Researcher: The target is a response regulator receiver domain-containing protein from Filimonas.

Target sequence: MIRKILLADDDGDDRLIFTEVFDLLGDSKATLSVVENGLEVISFLESITEDGHLPNLIILDHNMPKMNGKQALEYLKNTHRYKNINVIIYSTYNDASFIGECEKLGAASIVVKPSSYDEYVAMVQDFLKLS

Starting minibinder: QLSEEEQEFLDFLEDLLDDYLANIDELSEEAKRLVRELQRKKRILRSLGRGGGRGRVSRRTRRRYFRRLKRYFRRFRRRIRRNQ

Backbone model:
């Protein structure tokens, strides 16, 4: 089974490193699609006609224009077709209030954005195991 | 391994960030966010220069990240002034 991961992140620097780490860890049974905000997440999902082709895991940056990560999370969990997709929020900081709000909305977990290459590798390895 | 240019830029950012971080509580919430984000990106670039790790990114990727960080820093300067 092909694991399908969707990343939504408006920060081109983070997209660059994430994509390079994903490619480096190279798993022929996993694919990565990348969009830049919450509205693009919705457009991407709506372009998929076969439910079996929906992502297994969606990773949402919180600080995105147009539709932020929390708003996208809420939409996904309130939409029958998408509510069972695992959603991870990754953010530059994780105070208890933000974590609690995302957990209440149905996030599978909340992860702090990496601050080093080694942290990026560890995080993407974890995502590959979960997806 | 980092180039001389990359190391010089990181050293410059380190000194700049030390000043902002020493006075972090006096900054607006947006300025705090901008400072923490620049610090995170600086740490990432520095980590891309370390040797010995399994699965290292290419030299091309490190150079691309460096160029992008310089562009981010120009935006940072404009935004930090507006949010002082």
């Amino acid at each position: 089974m092909i694991r399908k991961i969707l990343l939504a992140d408006d920060d081109g620097d983070d997209r660059l490193i994430f994509t390079e780490v994903f490619d480096l860890l190279g798993d022929s049974k996993a694919t990565l699609s990348v969009v830049e905000n919450g509205l693009e997440v919705i457009s991407f999902l709506e372009s998929i006609t076969e439910d079996g082709h929906l992502p297994n895991l969606i990773i949402l940056d919180h600080n995105m224009p147009k539709m932020n990560g929390k708003q996208a999370l809420e939409y996904l969990k309130n939409t029958h077709r998408y509510k069972n997709i695992n959603v991870i929020i990754y953010s530059t900081y994780n105070d208890a209030s933000f974590i609690g709000e995302c957990e209440k909305l149905g996030a599978a977990s909340i992860v702090v954005k990496p601050s080093s290459y080694d942290e990026y590798v560890a995080m993407v390895q974890d995502f590959l195991k979960l997806s | 391994q980092l180039s001389e240019e990359e190391q010089e830029f990181l050293d410059f950012l380190e000194d700049l960030l030390d000043d902002y971080l020493a006075n972090i509580d006096e900054l607006s919430e947006e300025a705090k966010r901008l400072v923490r984000e620049l610090q995170r990106k600086k740490r990432i670039l520095r980590s891309l220069g370390r040797g010995g790790g399994r699965g290292r990114v290419s030299r091309r990727t490190r150079r691309r990240y460096f160029r992008r960080l310089k562009r981010y820093f120009r935006r940072f300067r404009r935004r930090i002034r507006r949010n002082q």

Modeller: All structures and binding changes here are computed by a model, not measured.

Researcher: The first step puts histidine in place of the binder's Arg68, on helix 3, which lies against target Gly12 and Asp13 and forms a salt bridge with the latter. Gain, loss or no change?

Modeller: A predicted loss, so Arg68 stays. Histidine only grazes those residues. Shorter and mostly uncharged, it gives up the salt bridge, which probably outweighs new contacts from binder Arg33 to target Tyr93 and binder Glu37 to target Thr92.

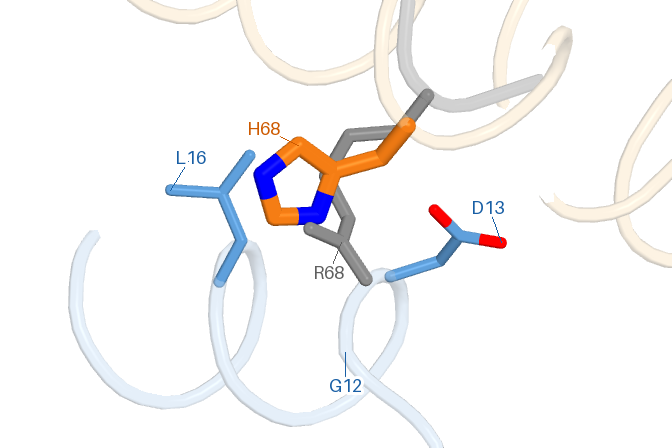
Histidine in place of Arg68 near Gly12, Asp13 and Leu16, with the old side chain gray, the new one orange and target residues blue. Here and below, any dashes link polar atoms that lie close in one sampled model; the text goes by what most predictions agree on, which may be fewer bonds.

Researcher: Thr61, on binder helix 3, rests against target Glu20 and hydrogen-bonds to it. Would isoleucine there be worth keeping?

Modeller: Not especially; predicted binding barely changes. Isoleucine still touches Glu20 but has no hydroxyl for the hydrogen bond, and the backbone bond from binder Gly55 to target Tyr117 also goes. Neither seems essential.

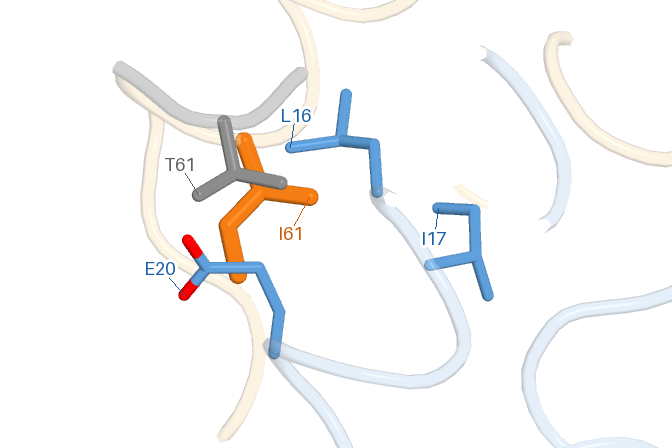
Isoleucine in place of Thr61, near target Leu16, Ile17 and Glu20.

Researcher: What is your verdict on lysine in place of Arg56, which brushes target Leu24 and Tyr117, together with tyrosine in place of Arg68, the partner of Asp13?

Modeller: A hindrance in the model, so both are dropped. Lys56 grazes Tyr117. Tyr68 lies against target Gly12, Asp13 and Leu16, while binder Tyr65 loses its contact with Leu16. The missing salt bridge is again a likely cause, though the replacements can't be separated.

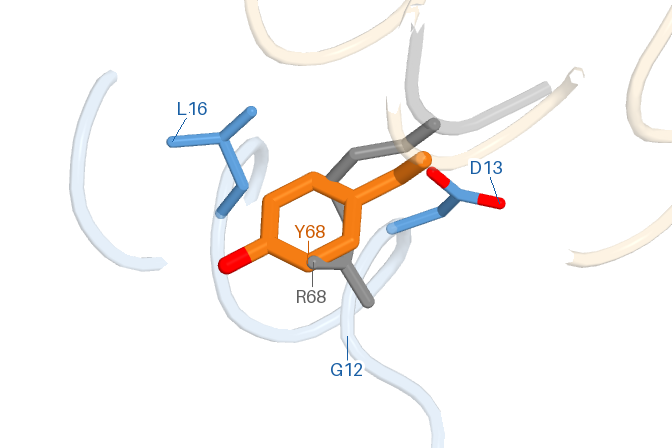
Tyrosine in place of Arg68, near target Gly12, Asp13 and Leu16.

Researcher: Tyr72, further along binder helix 3, only just reaches target Asp13. Gain, loss or no change from threonine?

Modeller: A predicted gain, making this the best design so far. Thr72 hydrogen-bonds to Asp13, and binder Lys41 now nestles against that aspartate too. A short side chain probably positions its hydroxyl better than the bulky ring can.

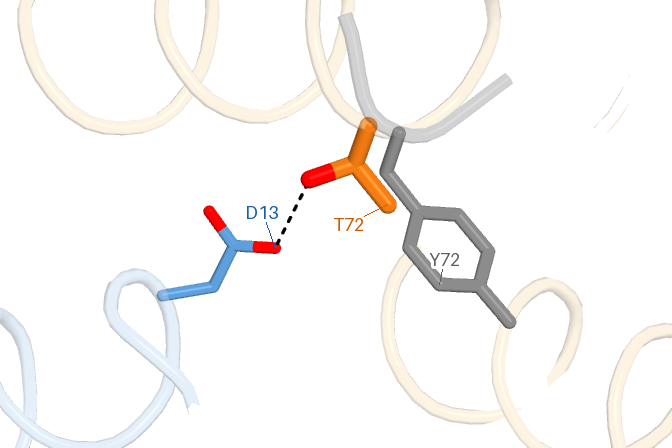
Threonine in place of Tyr72, near target Asp13.

Researcher: Leu17, on binder helix 1, has no lasting contact with the target. Is isoleucine worth adopting?

Modeller: Not really; computed binding is about the same. Ile17 also stays clear of the target. Binder Lys41 gains a salt bridge to target Asp14, and binder Arg43 meets target Ser115, without evident benefit.

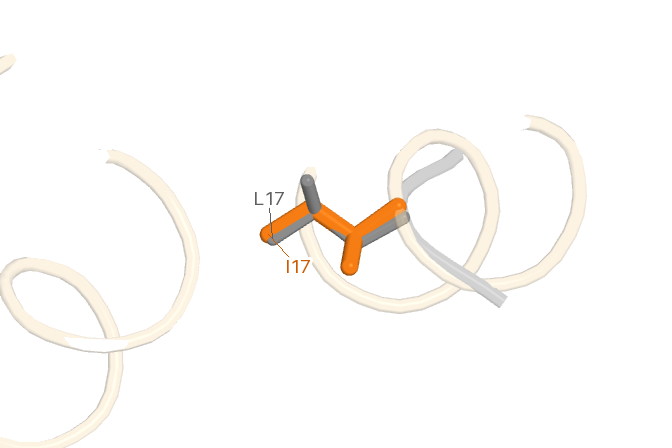
Isoleucine in place of Leu17, with no target residue close enough to draw.

Researcher: On binder helix 2, histidine goes in place of Arg43 and leucine in place of Ser47. Arg43 skims target Ser115, while Ser47 sits against Ser116 and hydrogen-bonds to the backbone of Tyr117. Help, hindrance or neither?

Modeller: A large predicted hindrance, and the pair is discarded. The model can no longer place the binder reliably. Leucine lacks serine's hydroxyl and may crowd the target's backbone, but the histidine could share the blame.

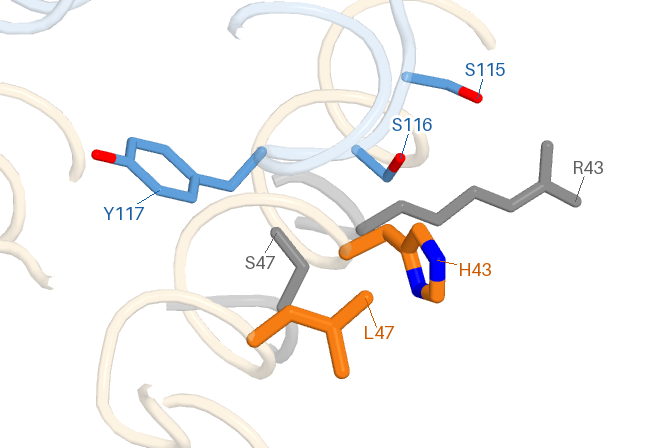
Leucine in place of Ser47 and histidine in place of Arg43, near target Ser115, Ser116 and Tyr117.

Researcher: Leu38 is also on binder helix 2, without a stable target contact. Gain, loss or no change from methionine?

Modeller: No change is predicted, so leucine stays. Methionine doesn't engage the target either, and presumably fills a similar hydrophobic role.

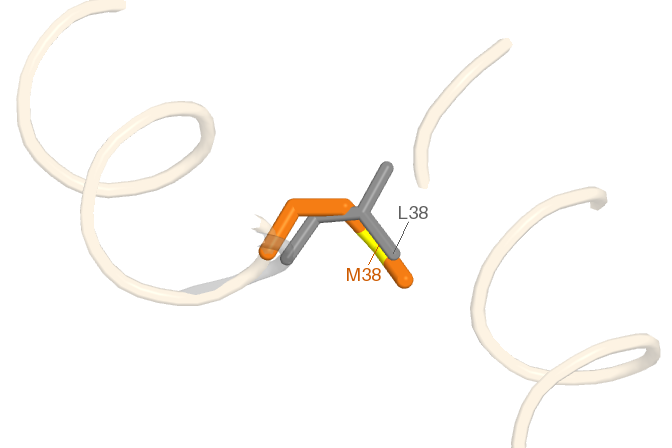
Methionine in place of Leu38, with no target residue close enough to draw.

Researcher: Arg64, on binder helix 3, now leans on target Leu16 and forms a salt bridge with Glu20. Would lysine be worth keeping?

Modeller: Not particularly; expected binding hardly moves. Lysine keeps the Leu16 contact and the positive charge but loses the bridge, which suggests that this pairing is dispensable.

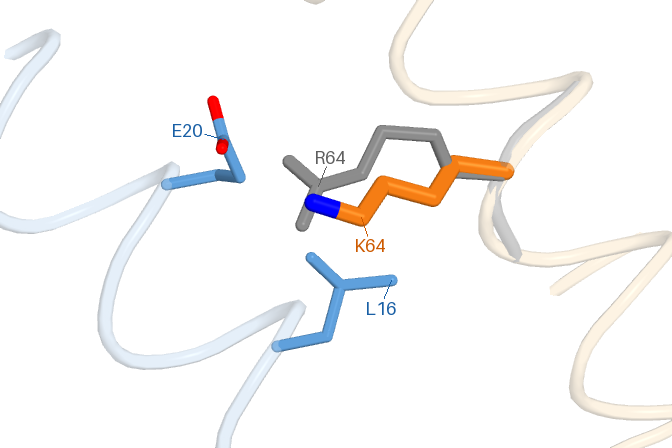
Lysine in place of Arg64, near target Leu16 and Glu20.

Researcher: Binder Arg68 currently touches target Gly12, Asp13 and Leu16, with a hydrogen bond to the Gly12 backbone and its salt bridge to Asp13. Your verdict on aspartate in its place?

Modeller: A severe hindrance by prediction, so arginine remains. No trustworthy bound arrangement emerges. Aspartate would bring negative charge toward target Asp11, Asp13 and Asp14, probably turning attraction into repulsion. That fits the milder losses in the designs with histidine or tyrosine here.

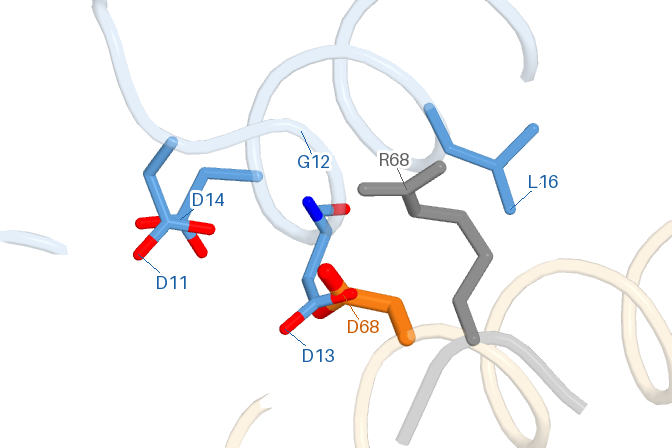
Aspartate in place of Arg68, laid onto the earlier design's pose near target Asp11, Gly12, Asp13, Asp14 and Leu16.

Researcher: Ile24, on binder helix 1, makes no regular contact with the target. Gain, loss or no change from leucine?

Modeller: No change in the prediction, and it isn't adopted. Leucine is similar in size and just as uninvolved with the target.

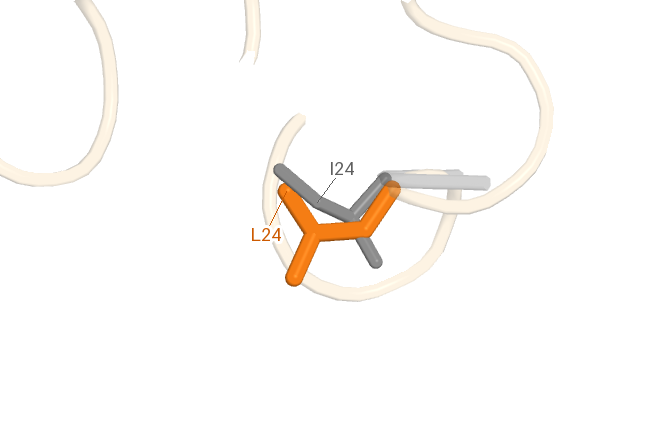
Leucine in place of Ile24, with no target residue close enough to draw.

Researcher: Near the start of binder helix 3, alanine goes in place of Val57, which rests on target Tyr117, and valine in place of Ser58, which has no consistent contact. Is the pair worth keeping?

Modeller: Yes, predicted binding improves, and this becomes the best design so far. Val58 takes over against Tyr117, while Ala57 brushes target Leu24. Binder Arg54 and Arg60 gain salt bridges to target Asp118 and Glu20 respectively, although the Gly55 backbone bond to Tyr117 is lost. Moving the hydrophobic contact along may seat this region better, but neither replacement can take the credit alone.

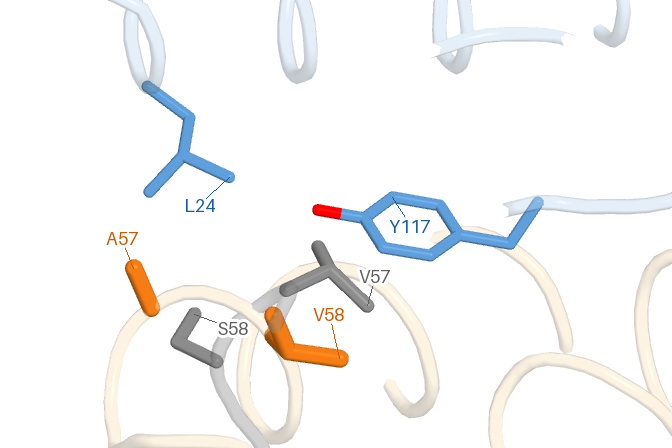
Alanine in place of Val57 and valine in place of Ser58 near target Leu24 and Tyr117, with the old binder laid onto the new pose.

Researcher: Tyr65, on binder helix 3, covers target Asp13, Leu16 and Ile17. Is lysine there a help, a hindrance or neither?

Modeller: A major hindrance in the model, so tyrosine stays. The binder's placement becomes uncertain. Positive charge might seem to suit Asp13, but a thin, flexible side chain probably can't replace a broad ring over hydrophobic Leu16 and Ile17.

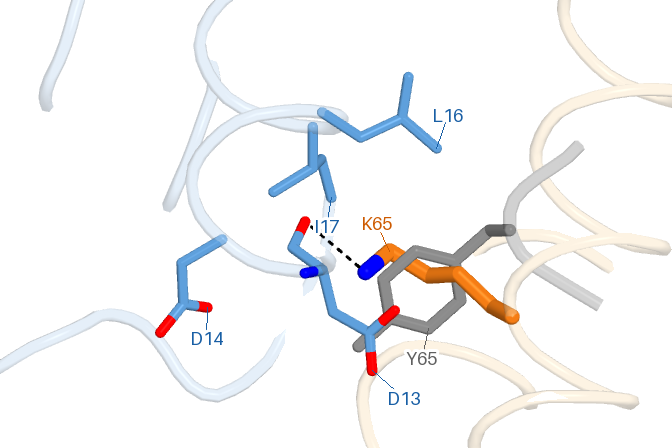
Lysine in place of Tyr65, near target Asp13, Asp14, Leu16 and Ile17.

Researcher: Asparagine goes in place of Gly55, in a binder loop, and alanine in place of Arg59, on helix 3. Neither original now holds on to the target. Gain, loss or no change?

Modeller: No change is expected, and neither is carried forward. Asn55 only skims target Leu24 and Ala59 stays out of contact, so little is added or removed.

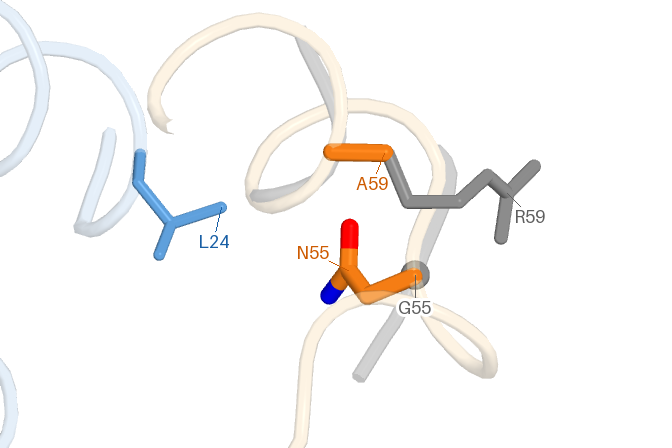
Asparagine in place of Gly55 and alanine in place of Arg59, near target Leu24.

Researcher: What about asparagine in place of the binder's own Asp11, on helix 1 and off the interface, plus isoleucine in place of Thr61, which hydrogen-bonds to target Glu20? Worth keeping?

Modeller: Not especially; modelled binding is much the same. Asn11 remains off the interface, and Ile61 again touches Glu20 without the hydrogen bond.

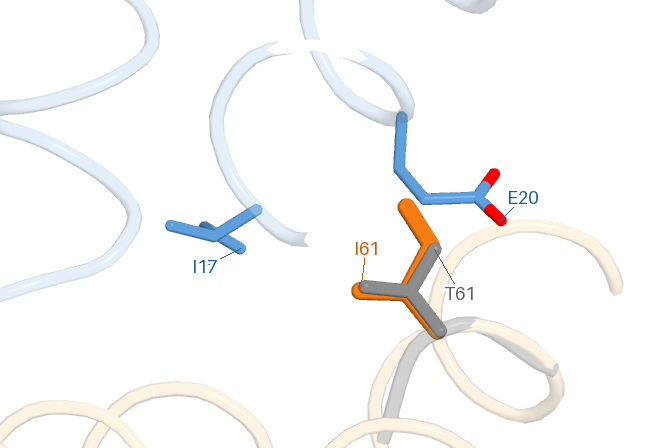
Isoleucine in place of Thr61, near target Ile17 and Glu20.

Researcher: Glu29, on binder helix 2, has no persistent target contact. Your verdict on aspartate?

Modeller: Neither help nor hindrance is predicted, so glutamate stays. The shorter side chain carries the same charge and still doesn't engage the target.

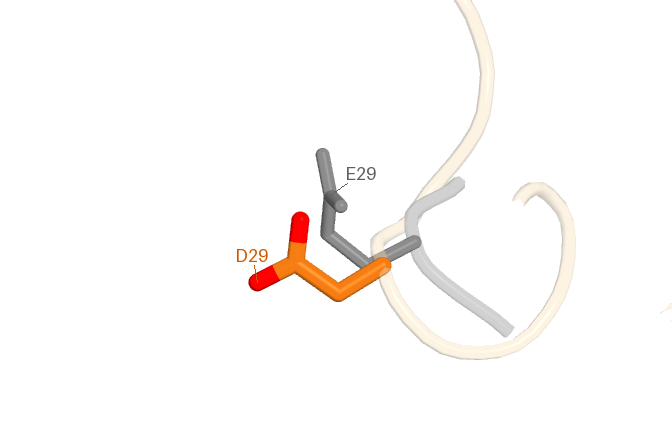
Aspartate in place of Glu29, with no target residue close enough to draw.

Researcher: This step combines alanine in place of Arg59, which is out of contact, with isoleucine in place of Thr61, the partner of target Glu20. Gain, loss or no change?

Modeller: No computed change, so the pair is left out. Ala59 makes no contact, and Ile61 keeps touching Glu20. Binder Glu37 gains a hydrogen bond to target Thr92 but also sits near the like-charged Asp14, effects that may offset each other.

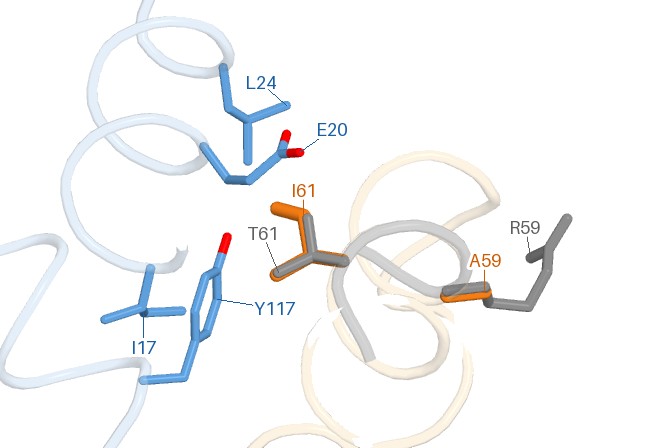
Isoleucine in place of Thr61 and alanine in place of Arg59, near target Ile17, Glu20, Leu24 and Tyr117.

Researcher: Would isoleucine in place of Thr61, beside target Glu20, be worth keeping alone on the best design so far?

Modeller: Not really; predicted binding barely shifts. Isoleucine again keeps the contact and loses the hydrogen bond, so a branched side chain seems to suffice, polar or not.

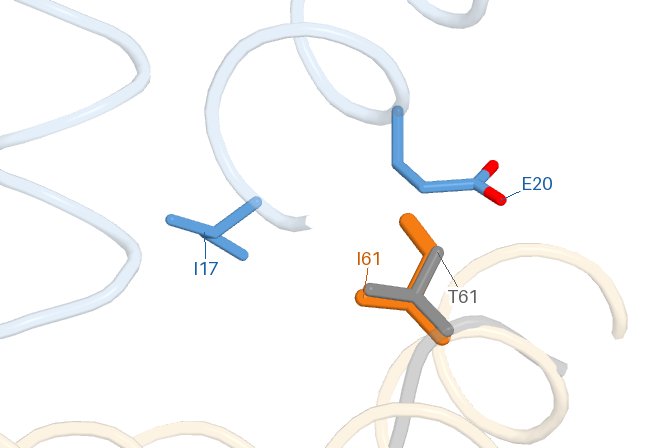
Isoleucine alone in place of Thr61, near target Ile17 and Glu20.

Researcher: And lysine in place of Arg64, which still touches target Leu16 and pairs with Glu20? Help, hindrance or neither?

Modeller: Neither, the model suggests, and arginine stays. This time lysine keeps both the Leu16 contact and the salt bridge. Either long, positive side chain appears to serve.

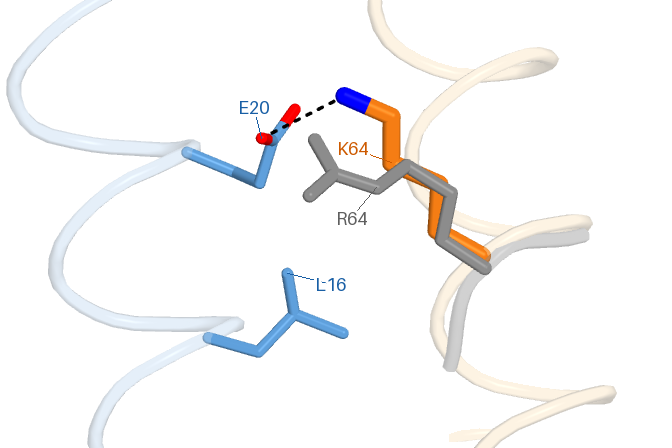
Lysine in place of Arg64, near target Leu16 and Glu20.

Researcher: Which design comes out best overall?

Modeller: The one carrying Thr72, Ala57 and Val58. It is predicted to bind better than the start, with a confidently modelled interface.

Final sequence: QLSEEEQEFLDFLEDLLDDYLANIDELSEEAKRLVRELQRKKRILRSLGRGGGRGRAVRRTRRRYFRRLKRTFRRFRRRIRRNQ

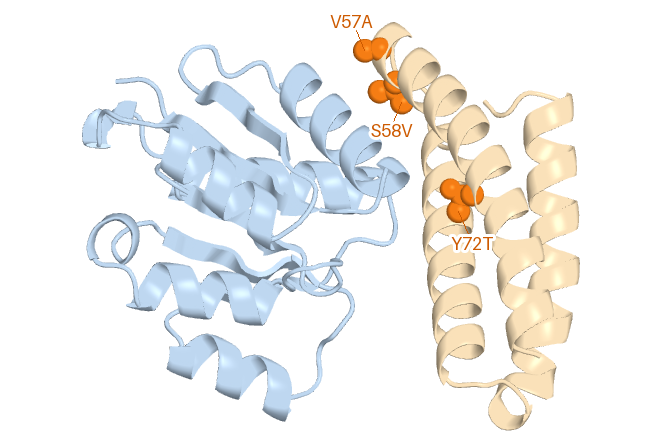
The final complex, with the target pale blue, the binder pale orange and side chains that differ from the start as orange spheres.

Researcher: What does this target want from a binder?

Modeller: The predictions favor positive and hydrogen-bonding groups facing its acidic patch: Arg68 and Thr72 at target Asp13. Binder Lys41 and Arg40, never varied, also pair with that patch, at Asp11, Asp13 and Asp14.

They also favor hydrophobic cover, with Tyr65 over target Leu16 and Ile17, and Val58, introduced alongside Ala57, against Tyr117. Binder Ile44 and Leu48 add contacts with target Tyr120 and Tyr117, while small, polar Ser47 bonds to the Tyr117 backbone. Around target Glu20 there is more freedom: binder position 61 accepts threonine or isoleucine, and 64 arginine or lysine.

The predictions argue against removing the positive charge at 68, above all reversing it, against lysine at 65, and against combining leucine at 47 with histidine at 43. Conservative replacements away from the interface bring no predicted benefit.